Interviewer: The target is a DUF4968 domain-containing protein from Flavobacterium: MKKNYVLLLTMLLLSITMYSQDIDFKKGKVLADKKSVFDFDKRKMGSELSLFKLDTKTELIYIEINNNNTISYLDDDFVKIVFPKNEVTIESTLLIDKNFKEIIQLLFMNNVVDYNGTINQENLFLFKQRQNNRKI

The starting minibinder is: SEARRRAQRRMERYYDAFMDRLEREGSEDFADRIQERLDDFVHNLGKARRAIYRAAGDELNEELADRVSEIEEELLREVLALFNEEVDAELQ

Computed backbone of the complex, before any changes:
Amino acid sequence: MKKNYVLLLTMLLLSITMYSQDIDFKKGKVLADKKSVFDFDKRKMGSELSLFKLDTKTELIYIEINNNNTISYLDDDFVKIVFPKNEVTIESTLLIDKNFKEIIQLLFMNNVVDYNGTINQENLFLFKQRQNNRKI
Amino acid sequence: SEARRRAQRRMERYYDAFMDRLEREGSEDFADRIQERLDDFVHNLGKARRAIYRAAGDELNEELADRVSEIEEELLREVLALFNEEVDAELQ
């Protein structure tokens, strides 16, 4: 390949690398790229989110934005993500400024969940290793 | 921090009252759009508080934190008043 084509190829690749899912909350459903994936419930002024297996009350994922509101400890604020069926809990200060759409998007981007609402155990474990950074 | 806890409870009460109205009186699509905007605002309040605390650094104290919570509550009430106006207009 000639050197002057590298820039053109890079720009072409950037134009097609659109792997960030579009997450929406509509009519009690979480949609990923316009496909319904989960039922949802938001509580506590939007600080708690439960995601259910579609059209059921089986909780698959629970997300909590924990604002301890303590003066001395900005790192006391954290996001808690629980996968009840997988018996996994993640607590992360790295996610505190992300909204629920961005957190769900991150789960899709890391292949922790798919468009059928299925949780991949191996990818969940790897995701936890990268994100879990809060000692209790 | 009892002042901040009381402020948080009041804000939750205002939010819940508005959401009850929105769900009773708005169409499902309208209610979804308004809730998304309200939740974005609430999320940004949290980000702003953390940014203010970070900027204050060693000067952060209980009095400043209480003042920030008062401002958050006032802003929420103002935004909810605007959203109530949007609901009123939708029902015309």

Designer: All structures and binding outcomes here are computed predictions, not laboratory measurements.

Interviewer: Take binder mutations Gln8→His + Glu36→Asp. Gln8, in helix 1, grazes target Met45; Glu36, in helix 2, salt-bridges target Lys101. Would you call predicted binding stronger or weaker?

Designer: Stronger in the prediction, so this becomes the running best. His8 and Asp36 keep the same contacts, leaving the gain unexplained.

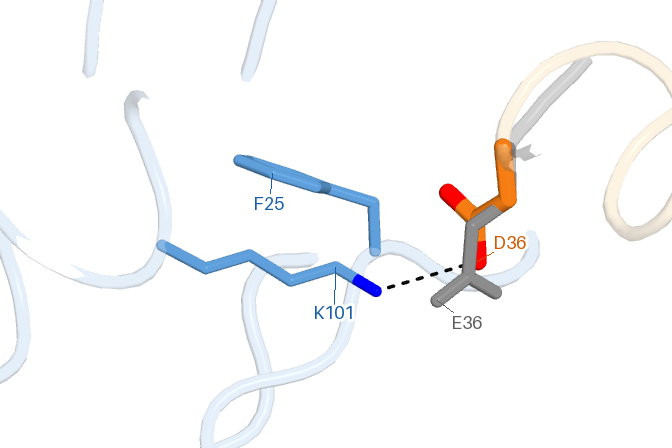
Glu36→Asp near target Phe25 and Lys101, with the old side chain gray, the new orange and target residues blue. The close-ups each come from a single predicted structure, whose polar contacts are dashed; the text counts only contacts that most of the models share.

Interviewer: Does Glu12→Phe + Arg49→His improve predicted binding? Glu12 rests against target Met45; Arg49, in helix 2, bonds to target Asn67 and Asp77.

Designer: No, modelled binding is far worse. Phe12 still meets Met45, but His49 only brushes target Asn69, the binder shifts, and its Arg50 loses a salt bridge to Asp77. Disrupting that polar network probably hurts.

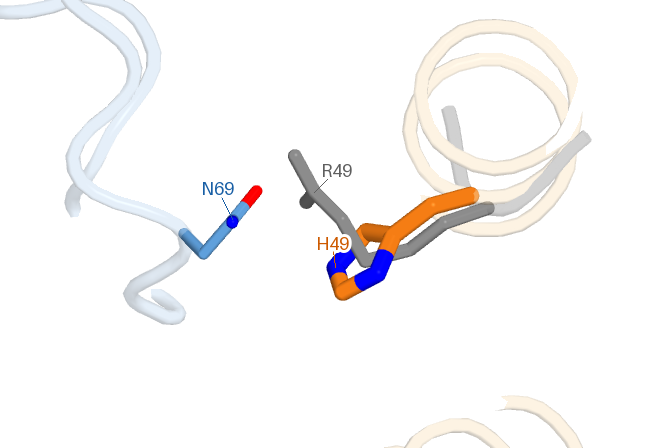
Arg49→His near target Asn69, with the old binder overlaid on the new pose.

Interviewer: Which describes Glu12→Val alone, at that Met45 contact: predicted stronger than the running best, or weaker?

Designer: Predicted weaker. Valine hardly reaches Met45, and its branched shape may suit a helix poorly.

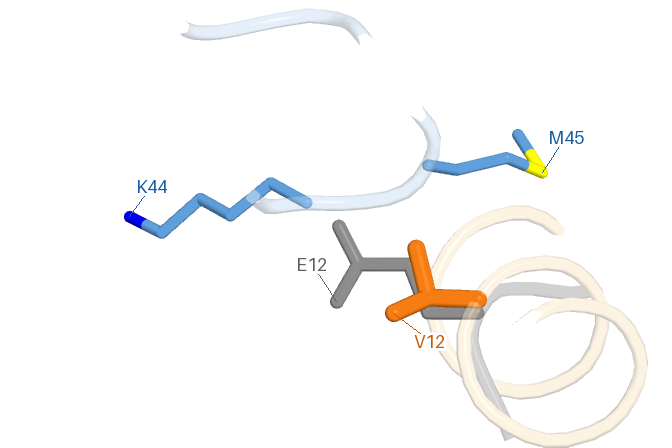
Glu12→Val beside target Lys44 and Met45.

Interviewer: Leu60→Gln changes a loop residue lying against target Ile71. Would you expect stronger or weaker binding?

Designer: Neither; the prediction is comparable, and the running best stays. Gln60 only skims target Ile71, Ser72 and Tyr73, suggesting leucine's hydrophobic contact contributes little.

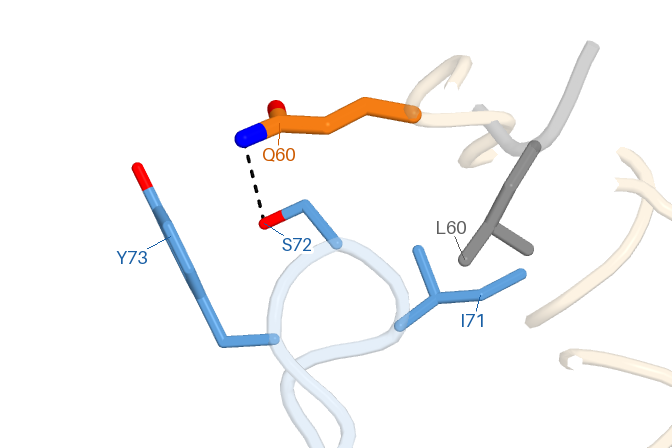
Leu60→Gln beside target Ile71, Ser72 and Tyr73.

Interviewer: Does Asp40→His + His43→Tyr, in helix 2, raise predicted affinity? Asp40 grazes target Asn99; His43 lies along the target's Asp97–Asn99 loop, hydrogen-bonding to Asp97's backbone.

Designer: No, predicted affinity falls sharply. His40 has no lasting contact, though Tyr43 keeps the hydrogen bond. Binder Arg54 gains a salt bridge to Asp97, but binder Lys47 loses Asp97 and Arg50 loses target Asp77. The bulkier ring may displace its neighbours, but either mutation could be responsible.

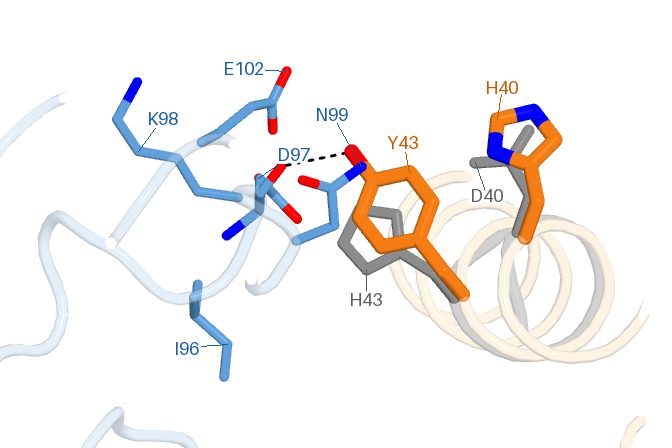
Asp40→His + His43→Tyr near target Asp97, Lys98 and Asn99.

Interviewer: His43→Phe + Asn61→Thr changes that histidine and a loop residue brushing target Ile71. Is it modelled as stronger or weaker?

Designer: Neither; it is modelled as equivalent and isn't kept. Phe43 covers the same target loop without the hydrogen bond, so that bond seems dispensable.

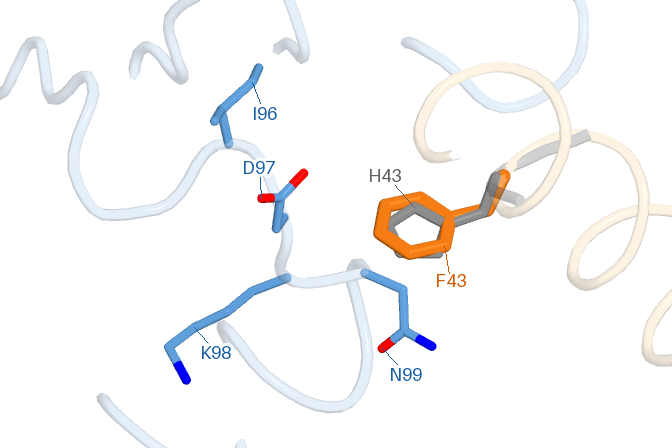
His43→Phe beside target Asp97, Lys98 and Asn99.

Interviewer: With Gln35→Tyr, where helix 2 lightly touches target Lys42, would you predict a stronger or weaker binder?

Designer: Much weaker, by prediction. Tyrosine makes fuller contact with Lys42, so the contacts don't explain the loss.

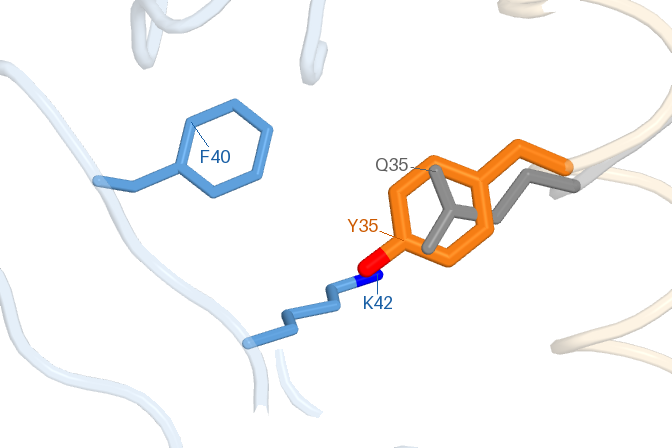
Gln35→Tyr near target Phe40 and Lys42.

Interviewer: Does His43→Glu + Arg50→Lys + Ala65→Ser help predicted binding? His43 meets target Asp97. Arg50 salt-bridges target Asp77 and Asp97 and hydrogen-bonds to Asn67 and Ile96's backbone. Ala65, in helix 3, grazes target Ile71.

Designer: No, the prediction is far worse, with no reliable placement of the binder. Glutamate may repel Asp97, and lysine may not sustain arginine's spread of hydrogen bonds, but this round isolates neither.

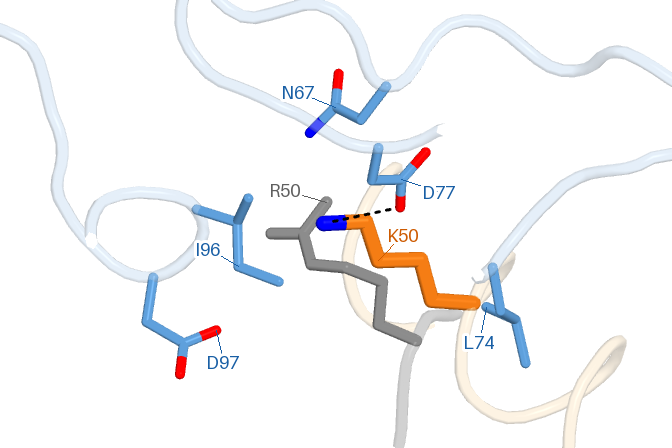
Arg50→Lys with target Asn67, Asp77, Ile96 and Asp97.

Interviewer: In Tyr15→His + Asp29→Glu + Leu60→Ile, the old residues respectively meet target Met45, graze Lys27 and meet Ile71. Is this predicted stronger or weaker than the running best?

Designer: Predicted weaker. His15 retains Met45, Glu29 has no stable partner, and Ile60 meets target Tyr73. The smaller ring might cover Met45 less well, though the cause is uncertain.

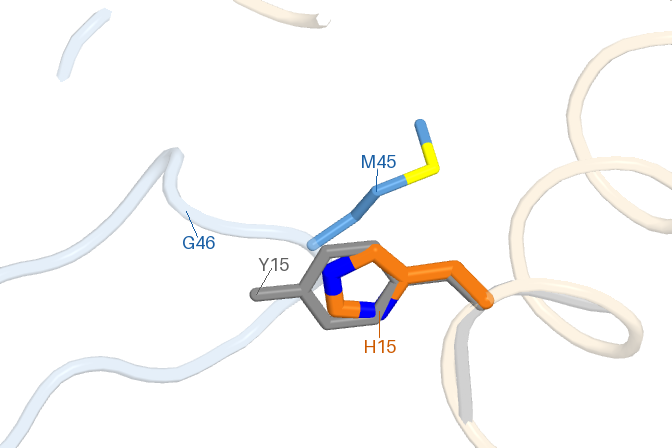
Tyr15→His near target Met45 and Gly46, with the old binder overlaid on the new pose.

Interviewer: Gly46→Phe changes a helix 2 position with no consistent target contact. Would you expect stronger or weaker binding?

Designer: Stronger, as computed, and it joins the running best. Phe46 settles against target Met45 and Asn67. The ring probably fills empty space, outweighing binder Arg49's lost salt bridge to target Asp77.

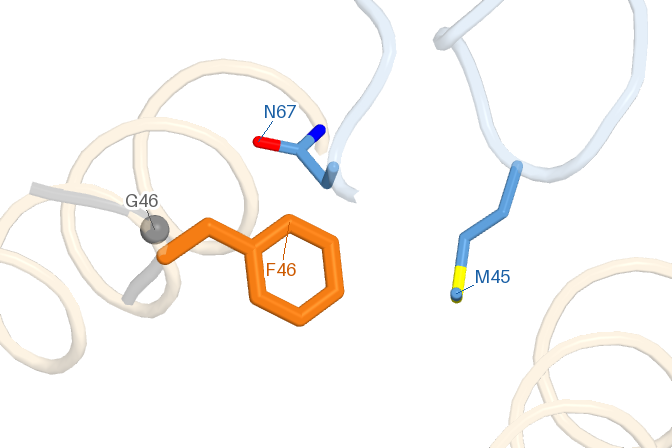
Gly46→Phe beside target Met45 and Asn67.

Interviewer: Does His43→Tyr + Arg50→Tyr improve modelled binding? Both old residues engage target Asp97, and Arg50 also holds Asn67, Asp77 and Ile96.

Designer: No, modelled binding drops greatly. The binder shifts; Tyr43 keeps its backbone hydrogen bond, but Tyr50 merely leans on Asp77. Removing the positive charge between the aspartates probably contributes.

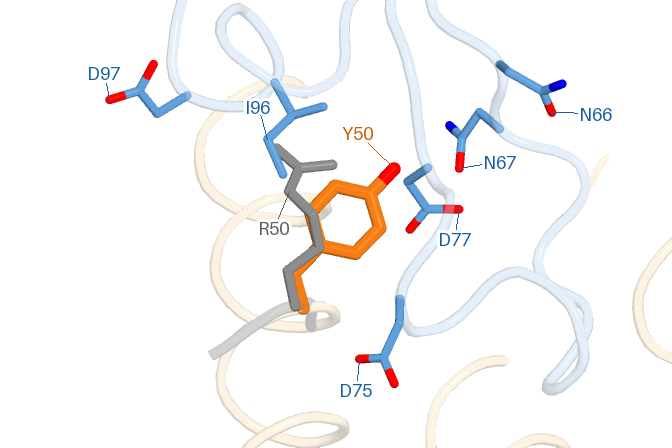
Arg50→Tyr among target Asn67, Asp77, Ile96 and Asp97.

Interviewer: Consider Arg9→Asp + Tyr53→Leu + Leu60→Ala. Arg9 has no regular target partner; Tyr53, in helix 2, hydrogen-bonds to target Asn69; Leu60 now meets target Tyr73. Predicted stronger or weaker?

Designer: Predicted stronger, and all three carry forward. Leu53 lies against Tyr73, Ala60 only brushes it, and Asp9 stays unengaged. Binder Arg4 gains a hydrogen bond to target Ile71's backbone, while His8 and Arg49 reach target Thr70. That loop may fit more snugly, but no single mutation earns the credit.

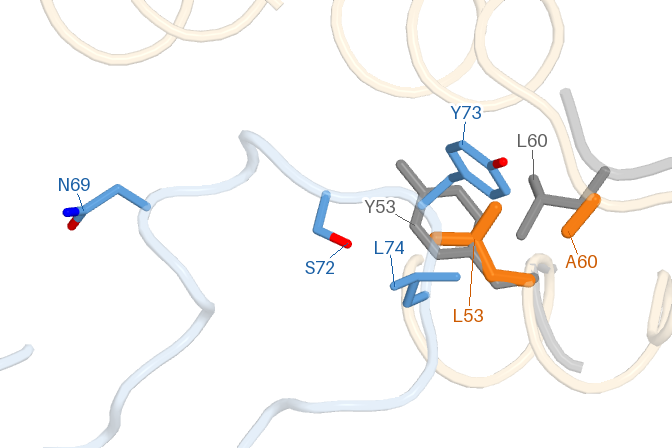
Tyr53→Leu + Leu60→Ala near target Asn69 and Tyr73.

Interviewer: Asp32→Asn + Asp36→Val + Arg54→Met alters helix 2. Asp32 meets target Lys26 and Lys27, Asp36 pairs with target Lys101, and Arg54 with target Asp75 and Asp97. Would you predict stronger or weaker binding?

Designer: Far weaker in the prediction, which finds no convincing arrangement. Losing several complementary charges together is the likely reason.

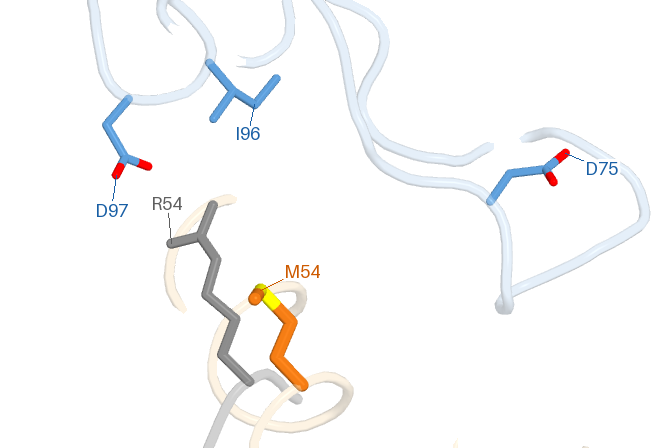
Arg54→Met with target Asp75, Ile96 and Asp97.

Interviewer: Does Glu12→Tyr raise predicted affinity? Glu12 currently touches target Lys44 and Met45.

Designer: No, predicted affinity falls, although tyrosine touches both. Like valine and phenylalanine, it removes a negative charge, which may matter near Lys44.

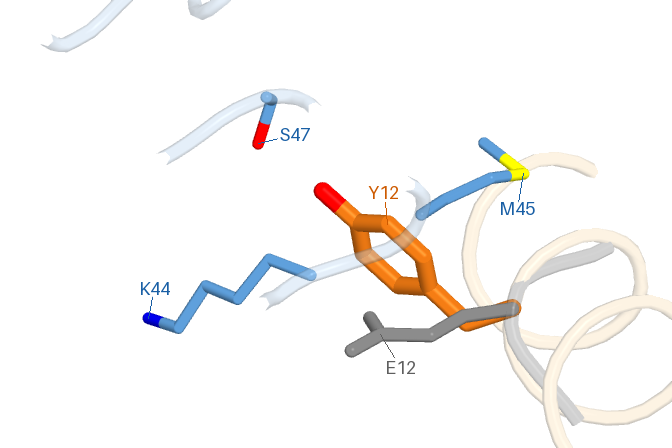
Glu12→Tyr beside target Lys44, Met45 and Ser47.

Interviewer: Which describes Glu28→Ile, where helix 2 rests against target Lys27: stronger or weaker predicted binding?

Designer: Neither; it is predicted equivalent, so Glu28 stays. Isoleucine keeps the contact, suggesting charge matters little here.

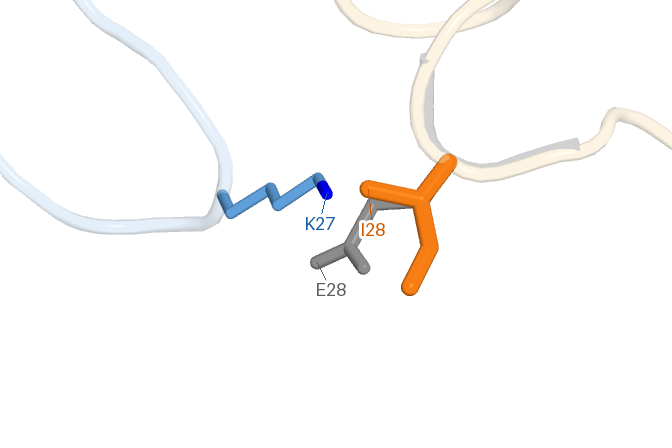
Glu28→Ile beside target Lys27.

Interviewer: Arg4→Ser replaces a helix 1 residue hydrogen-bonded to the backbone of target Thr70 and Ile71. Would you expect a stronger or weaker binder?

Designer: Weaker, as modelled. Serine only grazes them and is presumably too short to make those bonds.

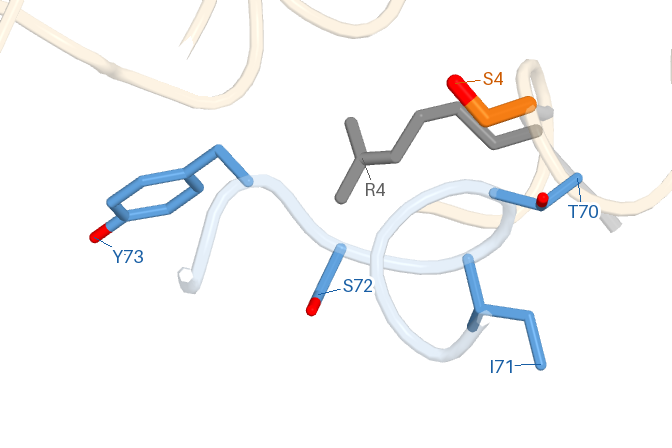
Arg4→Ser near target Thr70 and Ile71.

Interviewer: Does Tyr15→Ile + Asp36→Asn + Lys47→Gln improve predicted binding? The old residues contact target Met45, Lys101 and Asp97, respectively.

Designer: No, predicted binding is much worse, and the binder's position becomes uncertain. Both rounds that neutralize Asp36 fare badly, hinting that its salt bridge matters, though each includes other mutations.

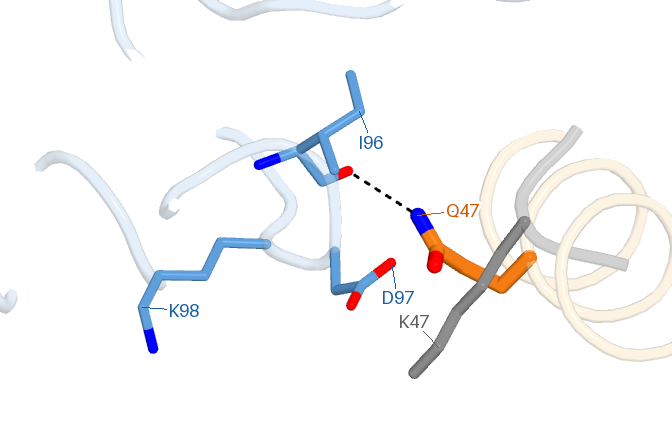
Lys47→Gln with target Ile96, Asp97 and Lys98.

Interviewer: Which design is best overall?

Designer: The one carrying Gln8→His + Arg9→Asp + Glu36→Asp + Gly46→Phe + Tyr53→Leu + Leu60→Ala, predicted to bind far better than the start, with a confidently modelled interface: SEARRRAHDRMERYYDAFMDRLEREGSEDFADRIQDRLDDFVHNLFKARRAILRAAGDEANEELADRVSEIEEELLREVLALFNEEVDAELQ

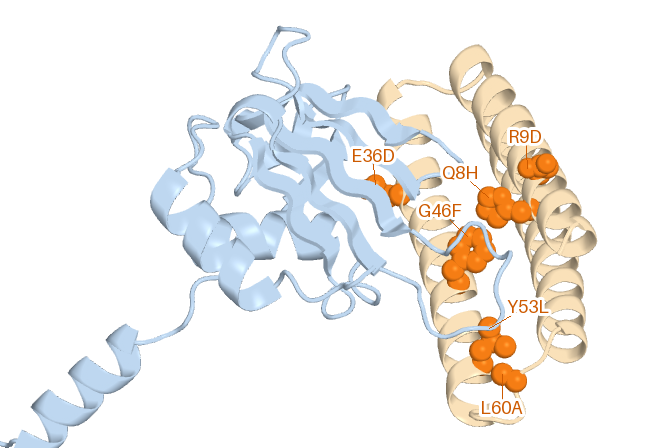
The final complex, with the target pale blue, the binder pale orange and side chains that differ from the start as orange spheres.

Interviewer: What does this target want from a binder?

Designer: The predictions favor matched charges along helix 2: binder Asp32, Asp36 and Asp39 facing target Lys26, Lys101 and Lys42, then binder Lys47, Arg50 and Arg54 facing the target's acidic patch of Asp75, Asp77 and Asp97. They favor hydrophobic cover for target Met45 from binder Met11, Tyr15 and especially Phe46, with Glu12 alongside. At the target's Thr70–Tyr73 loop, they favor a long hydrogen-bond donor, binder Arg4, with Leu53 providing nonpolar contact.

Binder positions 28 and 60 look tolerant, and 43 appears to accept histidine or phenylalanine. The predictions argue against tyrosine at 35, uncharged replacements at 12 and shortening Arg4. Less certainly, since those mutations come in combinations, they disfavor tyrosine at 43 and giving up the acid at 36 or the arginines at 49 and 50.